# Nanobody edits at the histidine and acidic loop of ClpS

A histidine on a helix of ClpS, a Clp protease adaptor from Cytophagia, marks this site. It lies beside a tyrosine, near an acidic loop and a second helix bearing a phenylalanine. All structures and binding changes here came from a computational model, and none was measured.

Target: MRLSYKEQESVDVLEEVVEEDLCDLVVFNDDVNTFEHVINILMKVCKHSAEQAEQCTLLIHYKGKCTVKHGSFTELRPMCESILDAGITATVM

Starting nanobody: QVQLQESGGGLVQAGGSLTLSCAVSGLYLKYATVGWFRQAPGKEREFVAAIQAILGKTYYTDSVKGRFTISRDNAKNTVFLQMNSLKPEDTAVYYCAAAKMKLRLRVSDPSDYDYWGQGTQVTVSS

Predicted starting complex, target first:
Amino acid sequence: MRLSYKEQESVDVLEEVVEEDLCDLVVFNDDVNTFEHVINILMKVCKHSAEQAEQCTLLIHYKGKCTVKHGSFTELRPMCESILDAGITATVM
Amino acid sequence: QVQLQESGGGLVQAGGSLTLSCAVSGLYLKYATVGWFRQAPGKEREFVAAIQAILGKTYYTDSVKGRFTISRDNAKNTVFLQMNSLKPEDTAVYYCAAAKMKLRLRVSDPSDYDYWGQGTQVTVSS
């Protein structure tokens, strides 16, 4: 059984890759988290090398925040949620 | 599982020197804050010095600046307090303390340190 013309166009549109604007996943400084915890979470969630995670964590400390990943909102949202679940302040902007 | 072991205390004449050591196990010093505190009889525990290895920073209370030097040995996971020009007022039990370094740091408040050594007595005779 074929989908209706309108349903099939909606399915085709939903299957097309829609490019979203590039977003930034930003992590912020706080009074609670340790360098070691933030470094470990960045390596686990954002796939940073140890050196990248250290550099970002130093920037969070010295500048108050660091962009840790670029990507679409769809890509970054689950990473942001994982970082938030680890108790670290983050947003997609 | 984190353990801090102080050594190097003792009796010394005023003007003399001592080196205190703090051997640390169960904690990676690169991402730690390690501090020295001291407590004289009848007084509150007070901040002496601290080191934060990843930041390359050292901190000293005013009364010991220029006389005391905090340092670490990367290979031995050990922190040192070199105490020169000792005065009778430096007489106290000296405690090593450590914490996993937080993103936003205060080094002089004992309540911010999670791990403590047993203390080592330093006595400076006049």

Residues are numbered sequentially along each chain, not by an antibody scheme. At the start, the binder's CDR1 met target E36, I39 and E54, while CDR2 reached F35, E54, H61 and Y62. CDR3 ran along the target's N29–T34 loop and also touched F35, V38 and H61. Each mutant was built on the running best and compared with it.

## 1. K30R

K30R came out as a predicted gain. In CDR1, arginine kept lysine's salt bridge to target E54. Binder Y31 gained packing on target F35 as I54 and L103 lost it, and binder Q52 gained hydrogen bonds to target H61 and Y62 as L55 left H61. Arginine's longer reach may have allowed this resettling. K30R was carried forward.

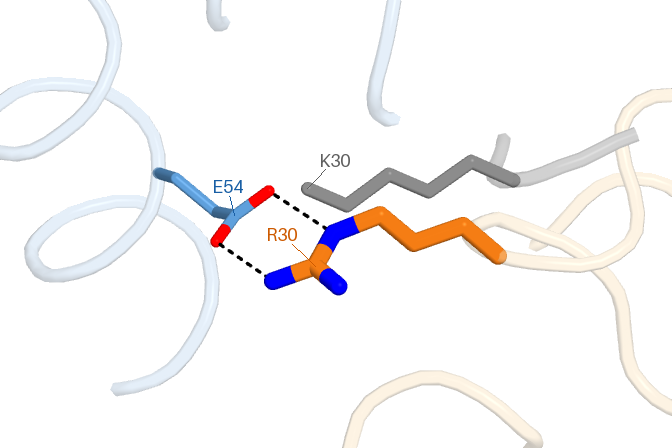
K30R near target E54, with the old side chain gray, the new one orange and target residues blue. Dashes in these pictures mark polar contacts in a single prediction; some don't hold up in repeat predictions, and the text doesn't count them.

## 2. Y31H, M101I and R104Y

Per the model, binding after Y31H, M101I and R104Y moved sharply downward. No reliable pose emerged. Binder Y31 had packed on target F35, E36, I39 and E54, M101 had lain against F35 and H61, and R104 had formed a salt bridge with D31. With all three changed, no single edit could be blamed.

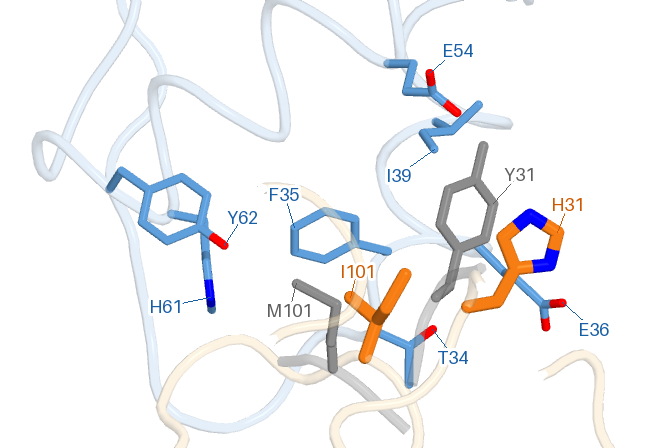
M101I and Y31H overlaid on the earlier pose, near target F35, I39, E54 and H61.

## 3. Y28T and Q52E

Y28T with Q52E gave a much worse predicted binder. In CDR1, Y28 had only grazed target E36, and threonine made no lasting contact. In CDR2, glutamate kept glutamine's hydrogen bond to target Y62 but dropped the one to H61. Binder K102 also lost its contacts with target T34 and H61.

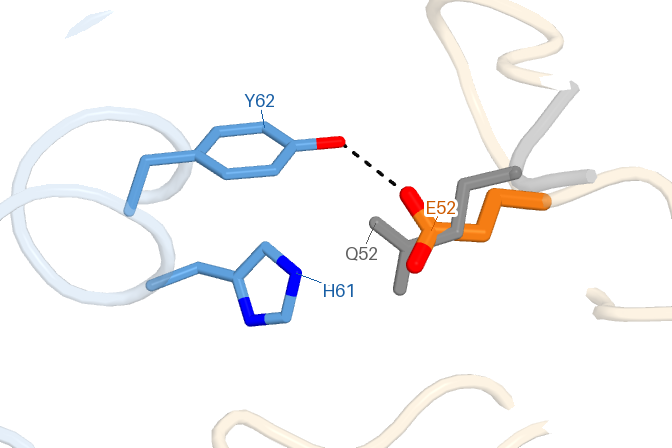
Q52E beside target H61 and Y62.

## 4. Q52E and R104Q

In the prediction, Q52E with R104Q appeared to compromise binding. Binder E52 again bonded only to target Y62. In CDR3, Q104 packed along target N29, D30 and D31 and kept the backbone hydrogen bond to D30, but a neutral amide could not replace arginine's salt bridge to D31. Either edit might have contributed.

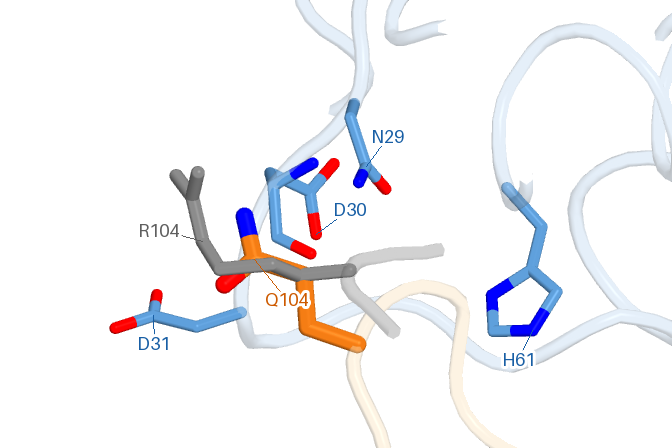
R104Q among target N29, D30, D31 and H61.

## 5. Y31H and L55R

For Y31H with L55R, the computed verdict was a large loss. The model could not place this mutant with confidence. Histidine offered a smaller ring to cover target F35 and I39, while arginine put a charge where binder L55 had packed on target L58 and Y62. Both were plausible costs, but they could not be separated.

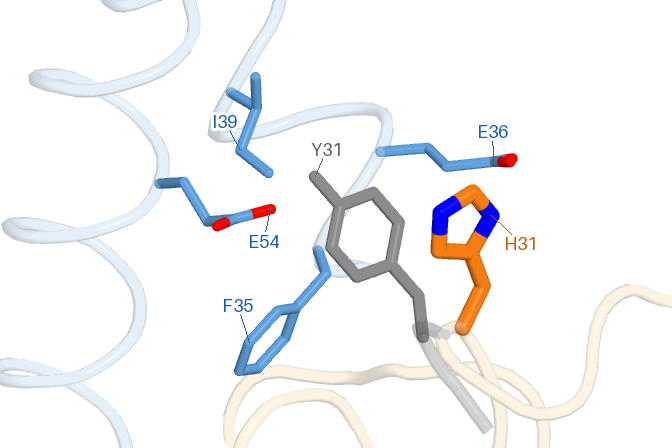
Y31H overlaid on the earlier pose, near target F35, E36, I39 and E54.

## 6. Y28L and L103W

After Y28L and L103W, modelled binding fell far below the running best. Binder position 28 still just brushed target E36. L103 in CDR3 had nestled among target N29, D30, N33, V38 and I60, with backbone hydrogen bonds to N33 and H61. Tryptophan reached F35 but lost both bonds, and binder Q52 lost its own. The bulky ring may have displaced the loop, though Y28L could also have mattered.

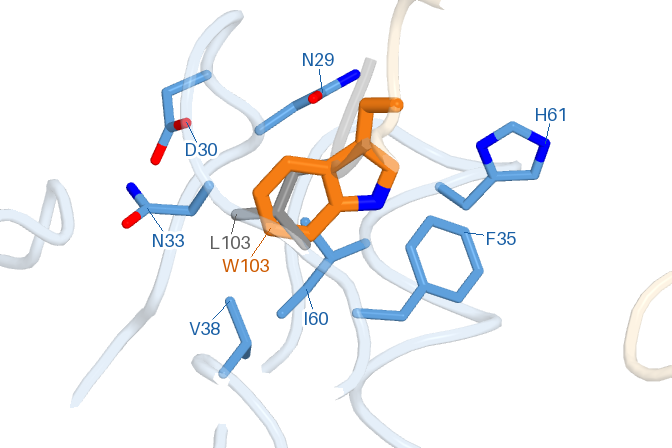
L103W among target N29, N33, F35, V38, I60 and H61.

## 7. Q52E

Q52E alone made a worse predicted binder. Glutamate kept the hydrogen bond to target Y62 and lost the one to H61, and binder K102 again let go of T34 and H61. In these surroundings, the carboxylate seemed unable to serve both rings. Mutant 3 had fared worse with the same shifts, suggesting a cost from Y28T that its contacts did not explain.

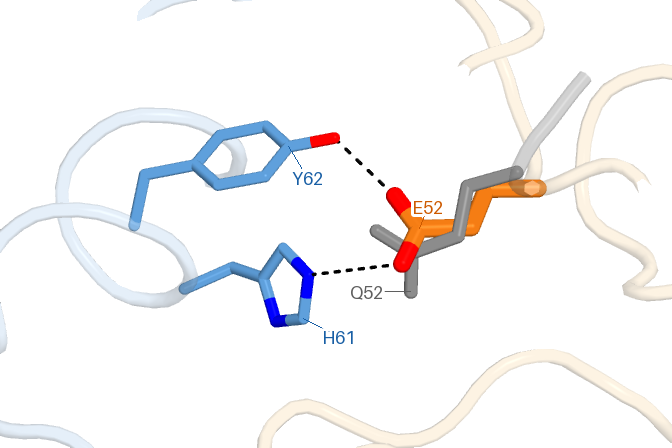
Q52E with target H61 and Y62.

## 8. Y28I and I54Q

Y28I with I54Q appeared to compromise predicted binding severely. No dependable pose was found. Binder I54 in CDR2 had packed on target E54 and L58, and polar glutamine may have suited the leucine poorly. Binder Y28 had also been replaced, so the cause stayed open.

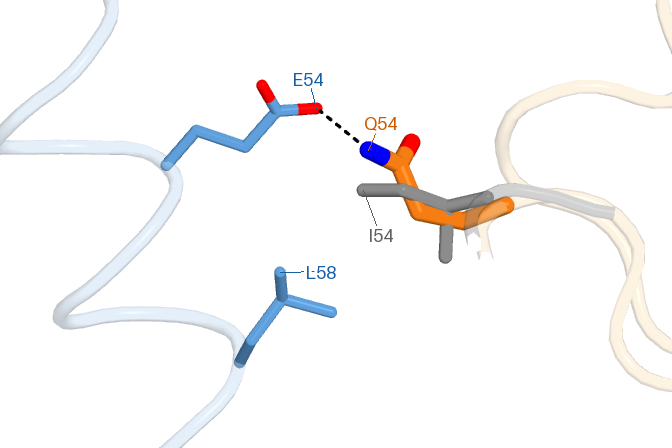
I54Q near target E54 and L58.

## 9. R104Q

R104Q by itself registered as a predicted loss. Glutamine lay along target N29, D30 and D31, without the salt bridge to D31 or the backbone bond to D30. Binder Q52 lost both hydrogen bonds, although K100 gained a salt bridge to target E36. Arginine's charge and hydrogen-bond donors probably suited this acidic loop better.

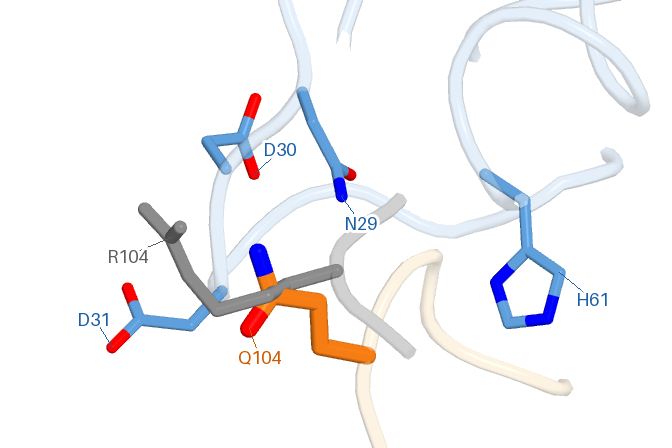
R104Q beside target N29, D30, D31 and H61.

## 10. L103T

Per the model, L103T sent binding steeply downward. This one edit left the complex without a trustworthy pose. Threonine, shorter and more polar than leucine, probably could not fill the pocket between the target's loop and its V38 and I60.

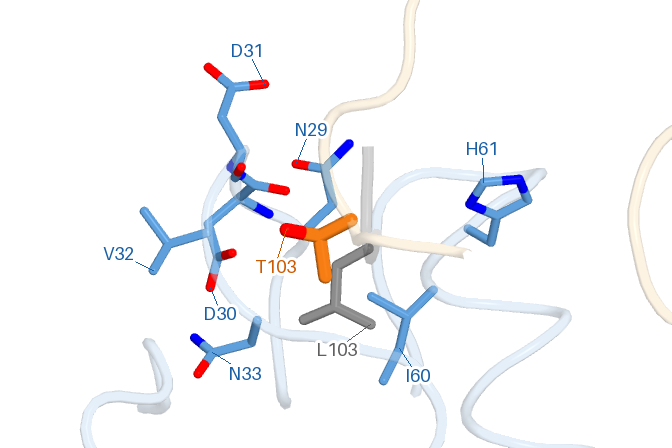
L103T overlaid on the earlier pose, near target N29, D30, N33, I60 and H61.

## 11. Q52Y

Q52Y yielded a far worse binder in the model. Tyrosine only skimmed target H61 and Y62, where glutamine had hydrogen-bonded to both. Binder K57 came off target Y62, and K102 came off T34 and H61. The rigid ring apparently could not put its polar group where the flexible side chain had.

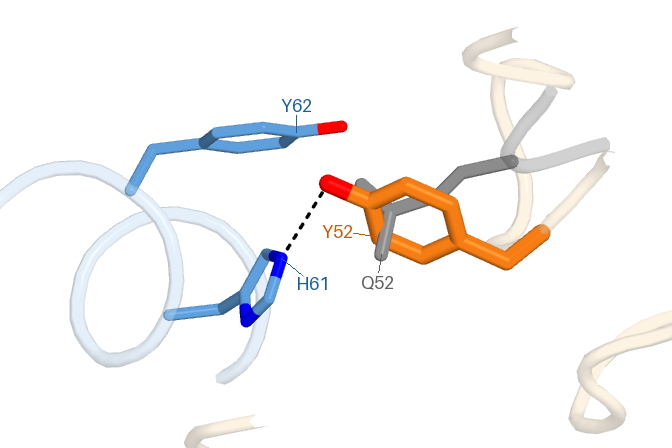
Q52Y next to target H61 and Y62.

## 12. Q52M and L55A

Q52M with L55A appeared to weaken predicted binding greatly. The pose became too uncertain to read. Methionine lacked the amide that had bonded to target H61 and Y62, and alanine lacked most of the bulk that had covered L58 and Y62. Either CDR2 edit could have been responsible.

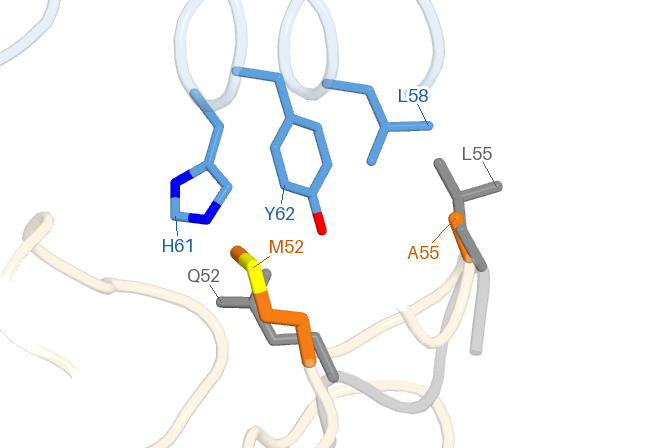
Q52M and L55A overlaid on the earlier pose, near target L58, H61 and Y62.

## 13. Q52E, A53V and L105Y

For Q52E, A53V and L105Y together, the computed verdict was a gain. Binder E52 now hydrogen-bonded to both target H61 and Y62 and packed on Y62. V53, like alanine, made no steady contact. Y105 in CDR3 kept leucine's packing on target H61 but left Y62, and binder R104 traded its D31 salt bridge for a hydrogen bond to N29.

Since Q52E alone had lost ground, one or both companion edits probably changed how glutamate sat. All three were carried forward.

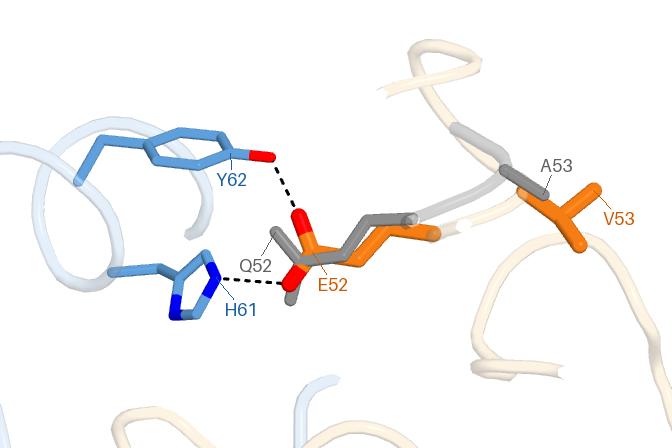
Q52E and A53V near target H61 and Y62.

## 14. T33I and D112E

With T33I and D112E, modelled binding moved upward from the running best. Neither binder position, in CDR1 and CDR3 respectively, held a target contact before or after. Elsewhere, binder E52 added packing on target H61, and K100 formed a salt bridge with E36. An indirect effect on loop shape was possible, but its source was unclear. Both edits were kept.

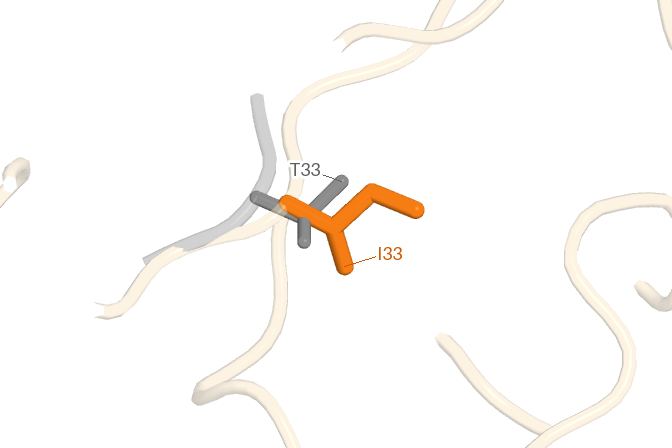
T33I, with no target residue close enough to be drawn.

## 15. L55F

L55F produced a worse predicted binder. Phenylalanine kept leucine's packing on target L58 and added Y62, with no other contacts changing. The contacts did not explain the loss, and touching more of the target brought no benefit here.

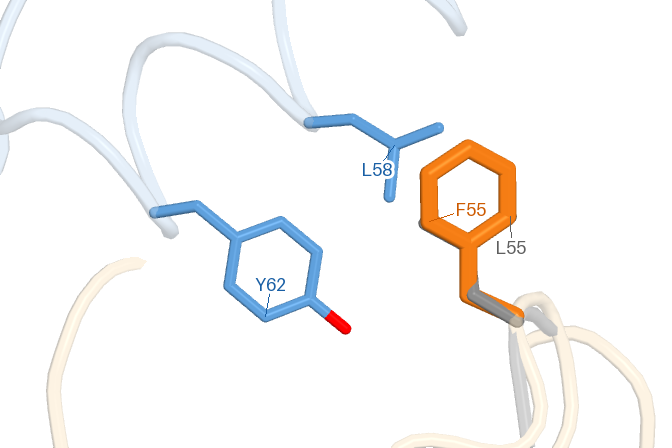
L55F against target L58 and Y62.

## 16. Y28D and M101G

In the model, Y28D with M101G appeared to impair binding. Aspartate brought a negative charge close to target E36, and binder K100 lost its salt bridge there. Glycine kept the backbone hydrogen bond to target F35 but gave up methionine's packing on the ring. Repulsion and lost packing may both have counted.

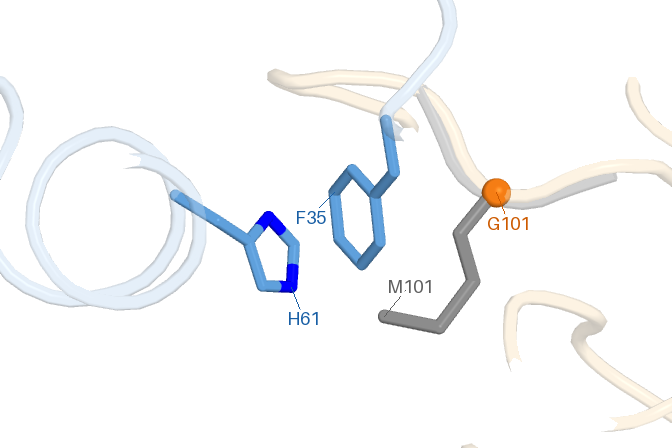
M101G near target F35 and H61.

## 17. E52Y and Y105F

E52Y with Y105F was judged a large predicted loss. Binder Y52 packed on target H61 but made neither of glutamate's hydrogen bonds, echoing mutant 11. Binder F105, lacking the hydroxyl, no longer stayed against H61, and R104 lost its bond to target N29. The share due to Y105F was not isolated.

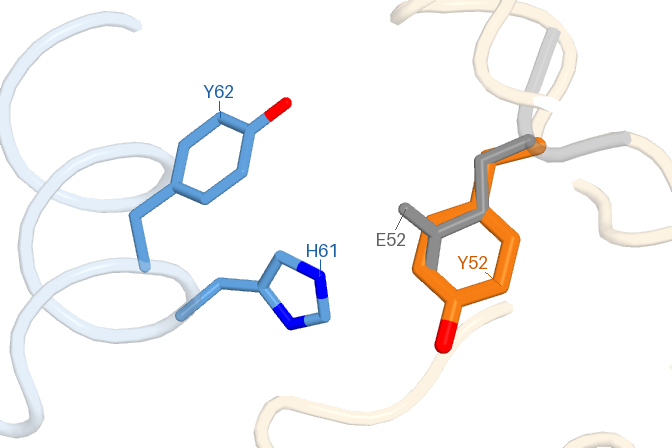
E52Y beside target H61 and Y62.

## 18. L103G

Computed binding after L103G dropped a long way. Glycine kept the backbone hydrogen bonds to target N33 and H61 and added one to N29, but all of leucine's packing vanished. Binder K102 also came off target V32 and N33. Backbone bonds apparently could not make up for an empty pocket.

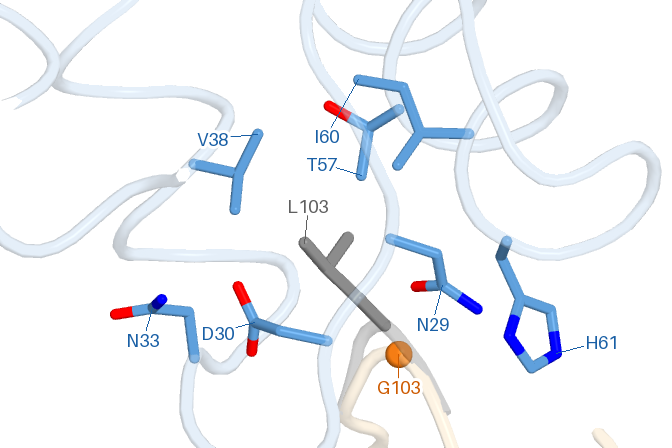
L103G among target N29, D30, N33, V38, I60 and H61.

## 19. Y31H and E52N

Y31H with E52N left a much worse predicted binder. Histidine kept the hydrogen bond to target E54 and the packing on I39, but lost tyrosine's packing on F35, E36 and E54. Asparagine, shorter than glutamate, held neither H61 nor Y62. Both side chains may have had too little reach.

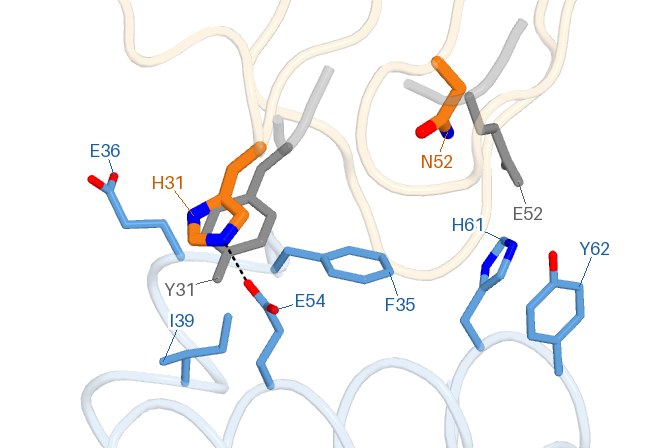
Y31H and E52N near target F35, E36, I39, E54, H61 and Y62.

## The final design

Mutant 14 was the overall best, carrying K30R, T33I, Q52E, A53V, L105Y and D112E. Its predicted binding was far better than the start's, and its interface was modelled with confidence.

Final sequence: QVQLQESGGGLVQAGGSLTLSCAVSGLYLRYAIVGWFRQAPGKEREFVAAIEVILGKTYYTDSVKGRFTISRDNAKNTVFLQMNSLKPEDTAVYYCAAAKMKLRYRVSDPSEYDYWGQGTQVTVSS

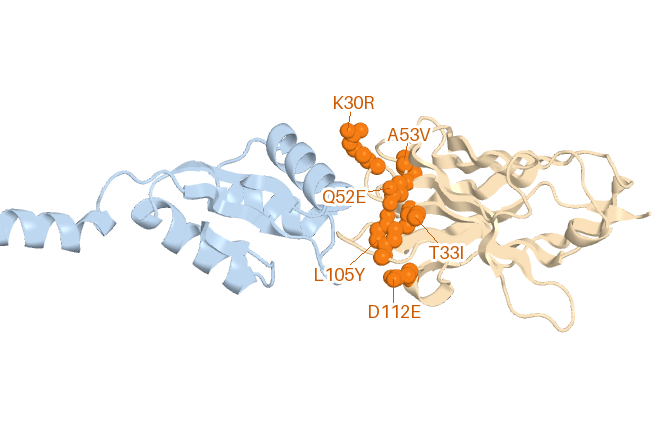
The whole final complex, with the target pale blue, the binder pale orange and side chains that differ from the start as orange spheres.

## What this target wants

The predictions favored leucine at binder position 103, filling the pocket by target V38 and I60 while its backbone bonded to N33 and H61. Around it, they favored R104 on the acidic loop. The best design also laid K102 along that loop, M101 on target F35 and Y105 on H61.

At binder position 52, they favored a flexible polar side chain bonding to both target H61 and Y62: glutamine, or glutamate when accompanied by V53 and Y105. Binder I54 and L55 supplied aliphatic packing on target L58. Binder Y31 covered target F35 and I39, while R30 and K100 paired with the target's acidic E54 and E36.

The predictions argued against shrinking L103, neutralizing R104, or placing tyrosine at binder position 52 or phenylalanine at 55. Mutants containing L103W, Y31H or a replacement for Y28 also fared worse, although those edits were never tested alone.